# Editing a nanobody against a Pseudomonas DUF2384 protein

Our target was a DUF2384 domain-containing protein from Pseudomonas.

Target sequence: MDSKQNHGQESMAVELIQRQAELVFGNKAKADHWLSQPTVEAGDCSRLQMAHSRVGYEAVKAELDRLGHGFAC

Starting nanobody, numbered sequentially along the chain: QLQLVESGGGLVQAGGSLRLSCTASGSTNYMGWFRQGPGKEREFVAVISWSTGRTYYVDSVKGRFTISRDNAKNTLYLQMNSLKSEDTAVYYCAAYRFVGGRQLEYWGKGTRVTVSS

The predicted pose of the binder on its target:
Amino acid sequence: MDSKQNHGQESMAVELIQRQAELVFGNKAKADHWLSQPTVEAGDCSRLQMAHSRVGYEAVKAELDRLGHGFAC
Amino acid sequence: QLQLVESGGGLVQAGGSLRLSCTASGSTNYMGWFRQGPGKEREFVAVISWSTGRTYYVDSVKGRFTISRDNAKNTLYLQMNSLKSEDTAVYYCAAYRFVGGRQLEYWGKGTRVTVSS
Repeated sequence: MDSKQNHGQESMAVELIQRQAELVFGNKAKADHWLSQPTVEAGDCSRLQMAHSRVGYEAVKAELDRLGHGFAC
Repeated sequence: QLQLVESGGGLVQAGGSLRLSCTASGSTNYMGWFRQGPGKEREFVAVISWSTGRTYYVDSVKGRFTISRDNAKNTLYLQMNSLKSEDTAVYYCAAYRFVGGRQLEYWGKGTRVTVSS
């Protein structure tokens, strides 16, 4: 059974972004909503879609870091 | 197929400045810089949204490095000031596009920056 192979590359980055957003917003529904909204920066693709690329992942992570700098502080 | 060509690397004294350039052969959604120092993994440096100009930096370069773009020339810049020996690395230009429902990531060949003390 190769279940690990289905989650190796892109799903880890997306999972990290989802987890961070949940911590920042304190609510899974709010986090999911924010991640799913179209963005101008990615031609109306969502932040969740952006997280599948290295540059997009870093952009979303940095935005979450800025929004929730107080989540750990 | 998107091509990225970096330039501007070189040898510089600590405390000095360099400006890196990266010209893209086509449109992008995001562009950024990554770097790989001796014996290290490639690490994020800075990224800019092509449509909005919004920028993001790794903490270690904030206040010293400025990422910018020139839409007319399809060119990305990294102005590096107050350089330290720890900034020594090969700097790679990266770009991200949505094309036909696919997310495409592109990398340049890199330009070497050496900071001597």

Every structure here was a computer model of binder and target together, and every binding outcome was predicted from such models rather than measured.

## Step 1: N29->D

We began in the binder's first recognition loop, CDR1, where N29 rested against A42 in a target loop. With aspartate there, the design came out behind in the prediction. It could not be placed reliably, but the new negative charge may have been unwelcome near the target's acidic E41 and D44.

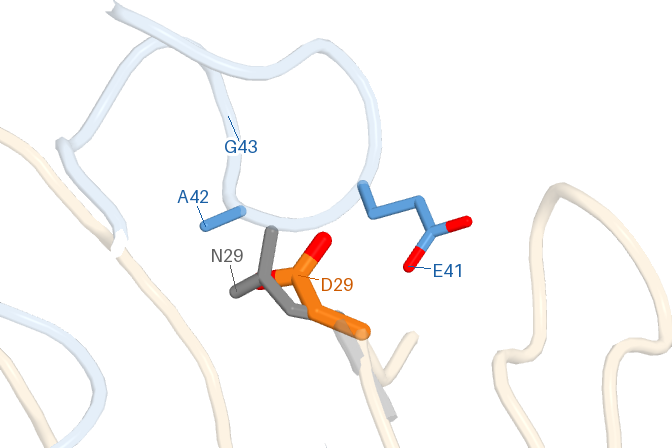
N29->D near target E41, A42 and G43, with the old side chain gray, the new one orange and target residues blue. Each close-up shows one of several predicted models, with close polar atoms joined by dashes; the description keeps to bonds found in a majority of the models.

## Step 2: Y30->M + T52->H + F98->I

Binder Y30 touched target E41, M50, V55 and A59. T52, in CDR2, met target E41, and F98, in CDR3, met target C45.

The modelled interaction was essentially unchanged, and the edits were not kept. M30 still reached target M50 and A59, H52 touched V40, and I98 lay against A42 and C45. Methionine and isoleucine probably supplied enough nonpolar surface to stand in for the rings.

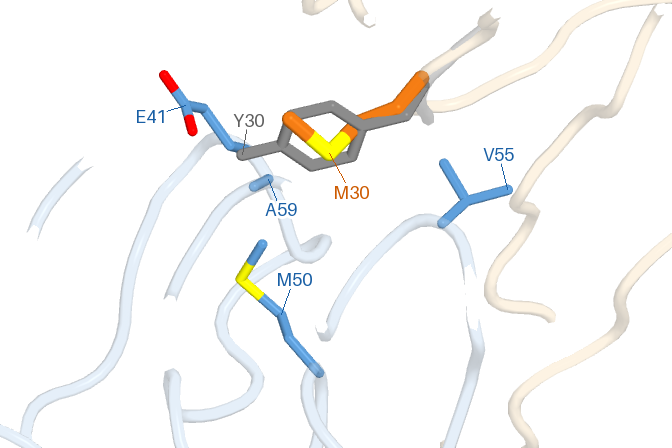
Y30->M with target E41, M50, V55 and A59.

## Step 3: Q103->I

In the binder's CDR3, Q103 made a hydrogen bond to the backbone of Q49, in a target helix. The swap to isoleucine was computed to be favorable, and this became the best design so far.

I103 gave up that bond and settled against target C45 and Q49, suggesting that this patch suited a nonpolar side chain. Elsewhere, binder S49 gained a hydrogen bond to target E41, and binder R42 traded a close approach of like charges for a backbone hydrogen bond with target R54.

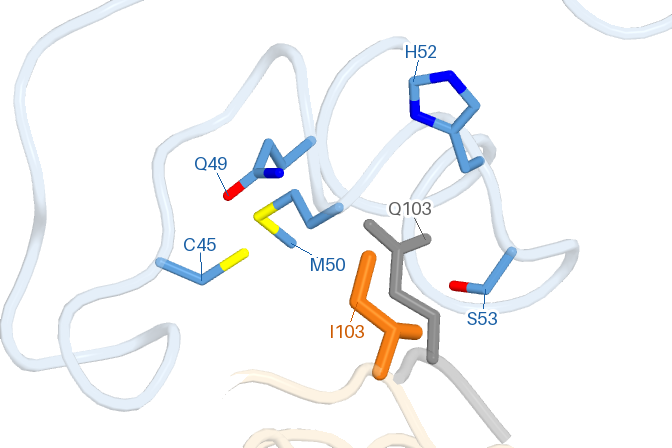
Q103->I beside target C45, Q49, M50, H52 and S53.

## Step 4: V47->D + S49->A + T52->Y

The binder's framework residue V47 touched target A59, while S49 and T52 in CDR2 both hydrogen-bonded to target E41. This variant fell far behind in the prediction and had no dependable placement. Losing those bonds or putting a charge against nonpolar A59 could each have contributed.

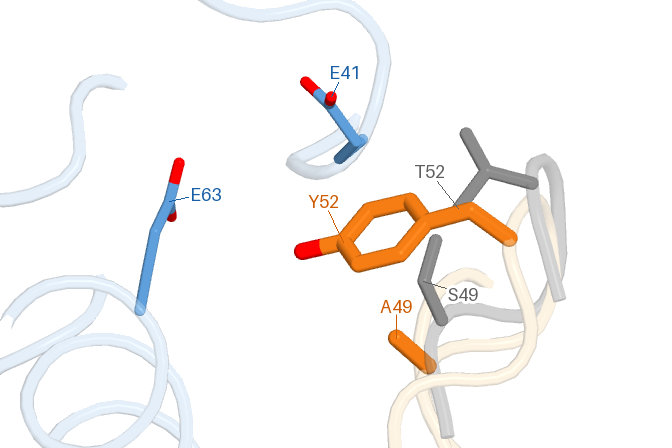
T52->Y and S49->A with target E41 and E63.

## Step 5: A94->R + F98->M + E105->D

Around the binder's CDR3, A94 just grazed target V55, and F98 touched target D44 and C45. E105 lay along target S53, R54 and V55, hydrogen-bonding to the backbone of the latter two.

The modelled interaction got much weaker, and its geometry was uncertain. The shorter aspartate may have failed to reach that backbone, or arginine may have crowded V55.

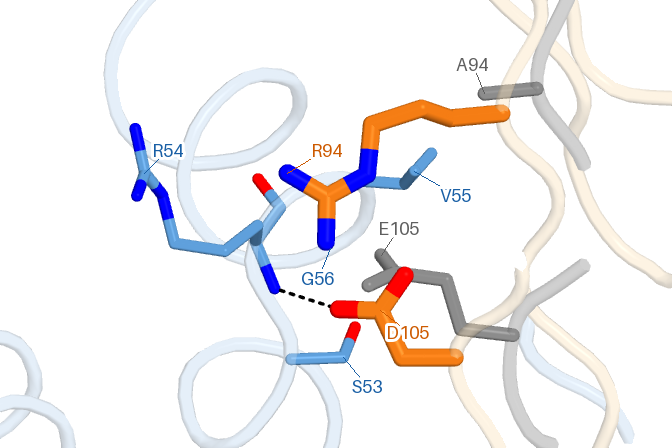
E105->D and A94->R near target S53, R54, V55 and G56.

## Step 6: Y96->R

Binder Y96, also in CDR3, lay against target A42, M50 and V55 and hydrogen-bonded to the backbone of A42. Arginine was computed to be strongly unfavorable. No trustworthy arrangement emerged, but a flexible, charged side chain was plausibly a poor substitute for a ring on this nonpolar surface.

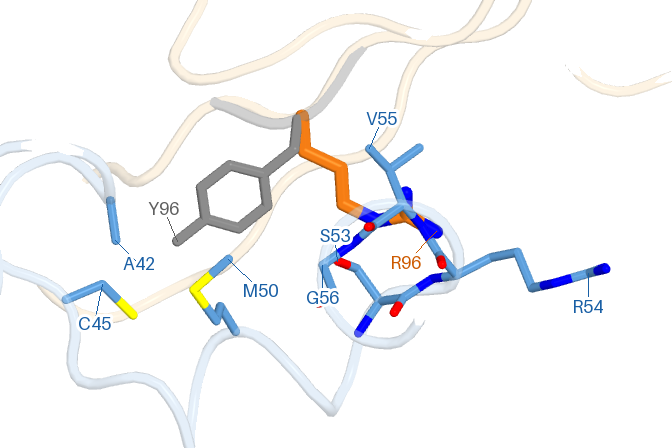
Y96->R, laid onto the earlier design's pose, with target residues including A42, M50 and V55.

## Step 7: T52->I + R54->S + Y96->R

Binder T52 hydrogen-bonded to target E41. The binder's own R54 formed a salt bridge with that glutamate while sitting near target R66, and Y96 covered target A42, M50 and V55.

The prediction put this design far behind, with no clear binding position. Y96->R had been enough for a large loss on its own, so we learned little about the other two edits.

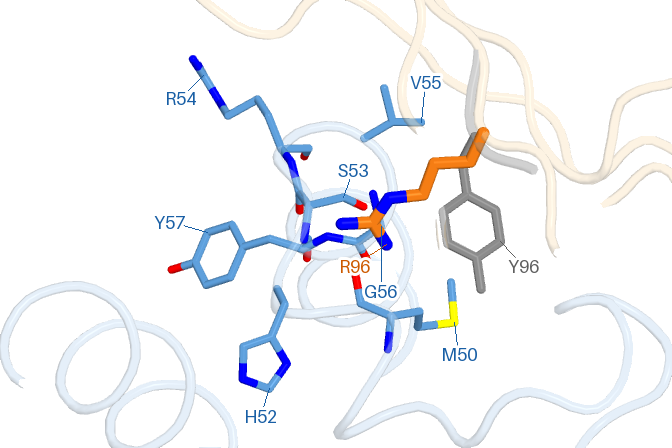
Y96->R, overlaid on the earlier design's pose, with target M50 and H52 through Y57.

## Step 8: Y30->K + T52->V + Y56->F

In the best design so far, Y30 touched target E41, A42, M50 and A59, and T52 bonded to E41. Binder Y56, just past CDR2, rested on the target's helical A62, E63 and R66.

Together the edits made the modelled interaction far weaker, leaving no contacts we could trust. Lysine beside nonpolar M50 and A59 was one suspect, although all three edits also removed a hydroxyl group.

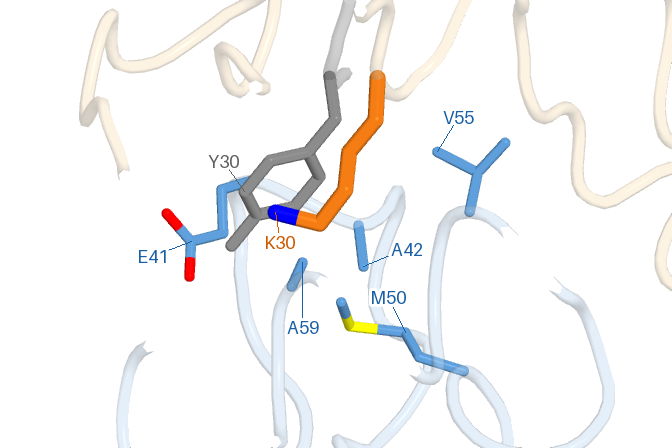
Y30->K with target E41, A42, M50, V55 and A59.

## Step 9: N29->Q + S49->D + F98->Y

These binder positions all faced one target loop: N29 at A42, S49 bonded to E41, and F98 at D44 and C45. The combination was computed to be very unfavorable. The model settled on no firm placement, though repulsion between the new D49 and target E41 offered a reasonable explanation.

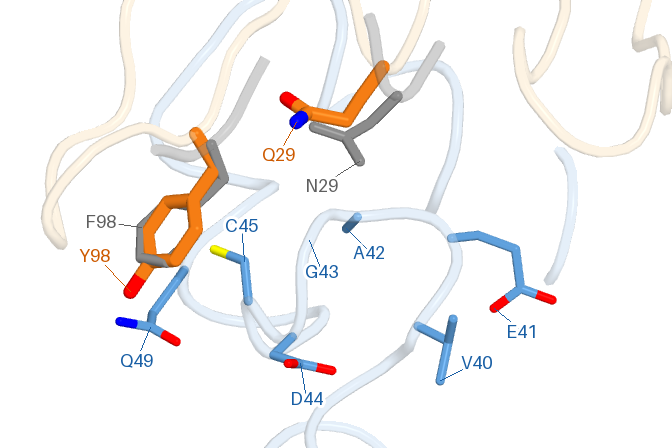
F98->Y and N29->Q along target V40 through C45, with Q49 also drawn.

## Step 10: R102->S

Binder R102 sat in CDR3 without any lasting contact with the target. Serine came out level in the prediction and was not carried forward. It made no consistent contact either, so this side chain probably mattered little to the interface.

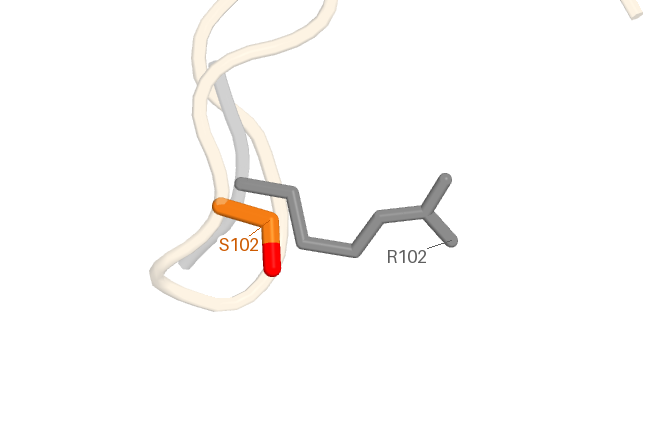
R102->S, with no target residue close enough to be drawn.

## Step 11: Y30->I

This edit replaced the binder ring that spanned target E41, A42, M50 and A59. The modelled interaction got weaker.

I30 reached only target V55. Binder S49 also lost its hydrogen bond to target E41, and F98 lost touch with target D44. Being nonpolar was apparently not enough: short, branched isoleucine seemed to lack the reach of tyrosine or methionine.

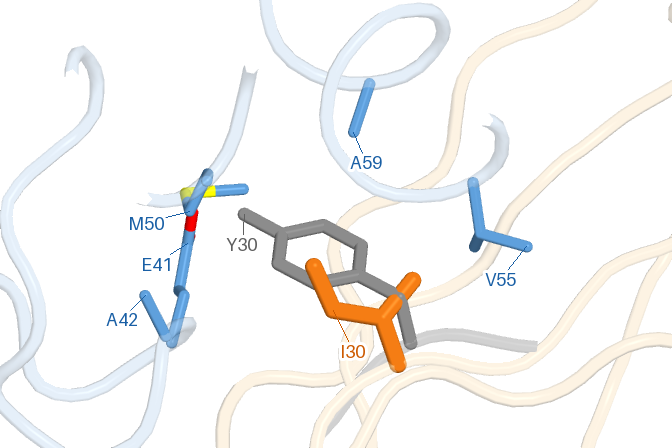
Y30->I among target E41, A42, M50, V55 and A59.

## Step 12: S49->K

Here lysine replaced the small binder serine that hydrogen-bonded to target E41. The design came out far behind in the prediction.

K49 did form a salt bridge with E41, but binder N29 lost target A42, Y30 lost target E41, and R42 lost its backbone bond with target R54. The longer side chain may have disturbed its neighbors at a cost that the charge pair could not repay.

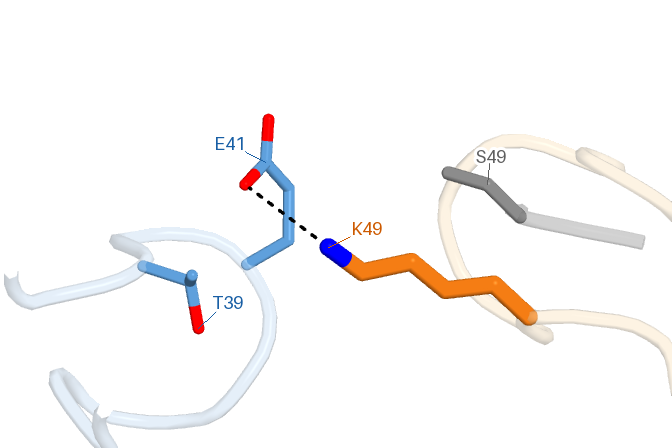
S49->K near target T39 and E41.

## Step 13: V47->H

Binder V47 sat against A59 on a target helix. Histidine was computed to be highly unfavorable, and the complex could not be modelled with confidence. Since the variant carrying aspartate here had also fared badly, this spot probably suited a compact, nonpolar residue.

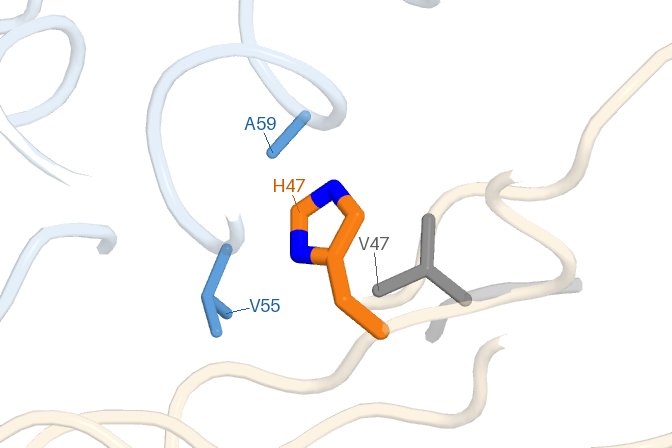
V47->H beside target V55 and A59.

## Step 14: Y30->R + R54->S + A94->G

Binder Y30 covered target E41, A42, M50 and A59, binder R54 paired with target E41, and A94 only brushed target V55. With these edits, the modelled interaction weakened.

R30 kept only M50, S54 had no stable partner, and G94 still skimmed V55. The binder's N29 and T52 also lost packing against the target loop, and Y96 lost its bond to A42. A looser hold on that loop was a likely cause, though no single edit could be blamed.

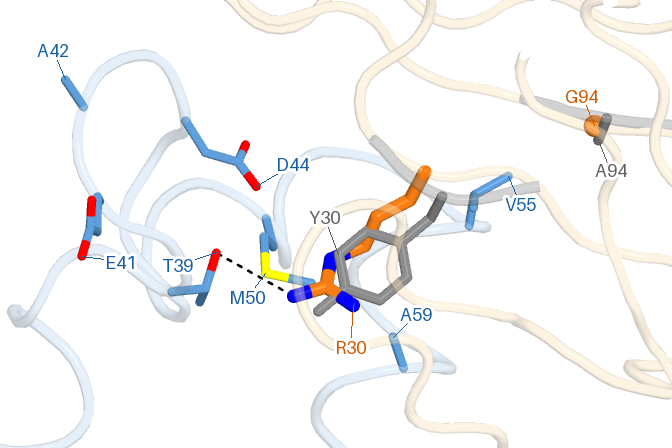
Y30->R and A94->G with target residues including E41, A42, M50, V55 and A59.

## Step 15: N29->Y + S49->K + Y96->W

Binder N29 touched target A42, and S49 bonded to target E41. Y96 lay on target A42, M50 and V55, with its hydrogen bond to the A42 backbone. The trio came out ahead in the prediction and joined I103 in the best design so far.

Y29 spread over target E41, A42 and G43. W96 retained the old ring's packing, added target C45 and hydrogen-bonded to target S53. K49 leaned on E41 without a salt bridge, while binder Y30 and T52 let go of that glutamate. Binder G101 gained a backbone hydrogen bond with target Q49.

The larger rings may have made up for a lysine that had been very unfavorable alone, but their separate contributions were unknown.

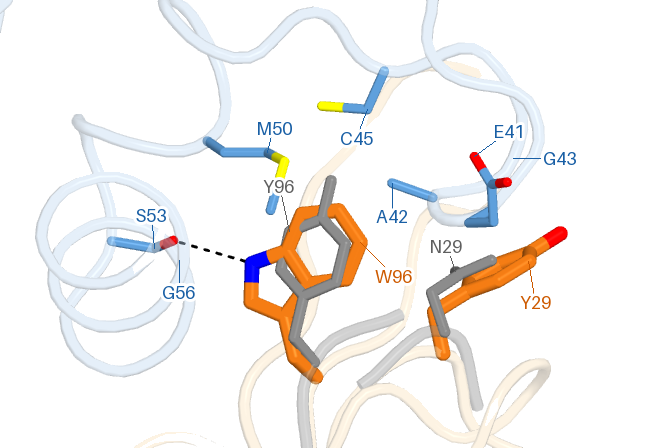
Y96->W and N29->Y with target E41, A42, G43, C45, M50, S53 and G56.

## Step 16: W96->F

Binder W96 touched target A42, C45, M50 and V55 and bonded to S53. With phenylalanine, the prediction hardly moved, so tryptophan stayed.

F96 contacted target M50, S53, V55 and G56. Binder K49 gained a salt bridge with target E41, while G101 lost its bond to target Q49 and E105 lost its hold on target V55. These shifts may have offset one another, and having a ring at position 96 seemed to matter more than its size.

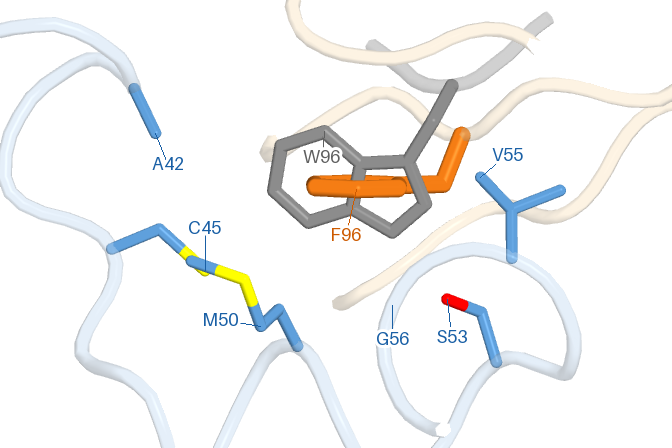
W96->F with target A42, C45, M50, S53, V55 and G56.

## What the predictions favored

The best design overall carried N29->Y + S49->K + Y96->W + Q103->I. It came out far ahead of the start in the prediction, with moderate confidence in its modelled interface.

Final sequence: QLQLVESGGGLVQAGGSLRLSCTASGSTYYMGWFRQGPGKEREFVAVIKWSTGRTYYVDSVKGRFTISRDNAKNTLYLQMNSLKSEDTAVYYCAAWRFVGGRILEYWGKGTRVTVSS

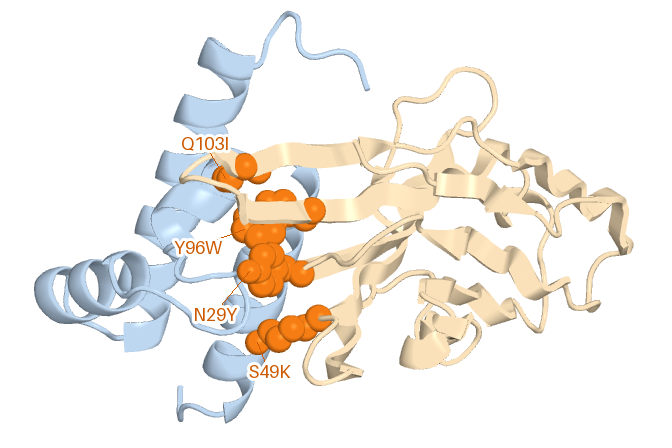
The whole final complex, with the target pale blue, the binder pale orange and the side chains that differ from the start as orange spheres.

So what did this target want? The predictions favored covering its A42, C45, M50, V55 and A59 with well-fitted, largely nonpolar side chains. On the binder, that meant an aromatic ring at 96, isoleucine at 103, a long uncharged residue at 30 and compact valine at 47. Tyrosine at 29 and lysine at 49 were favored as part of a set with W96.

Binder E105 also held the backbone of target R54 and V55, while framework residues F34, R42, F44 and W107 lined the same helix. None of these was edited alone, so the case for keeping them rested mainly on their modelled contacts.

The predictions argued against arginine at binder position 96, aspartate at 29, isoleucine at 30 and histidine at 47, and more tentatively against a charge at 30 or 47. They also argued against adding lysine at 49 by itself, even though it formed a salt bridge with target E41.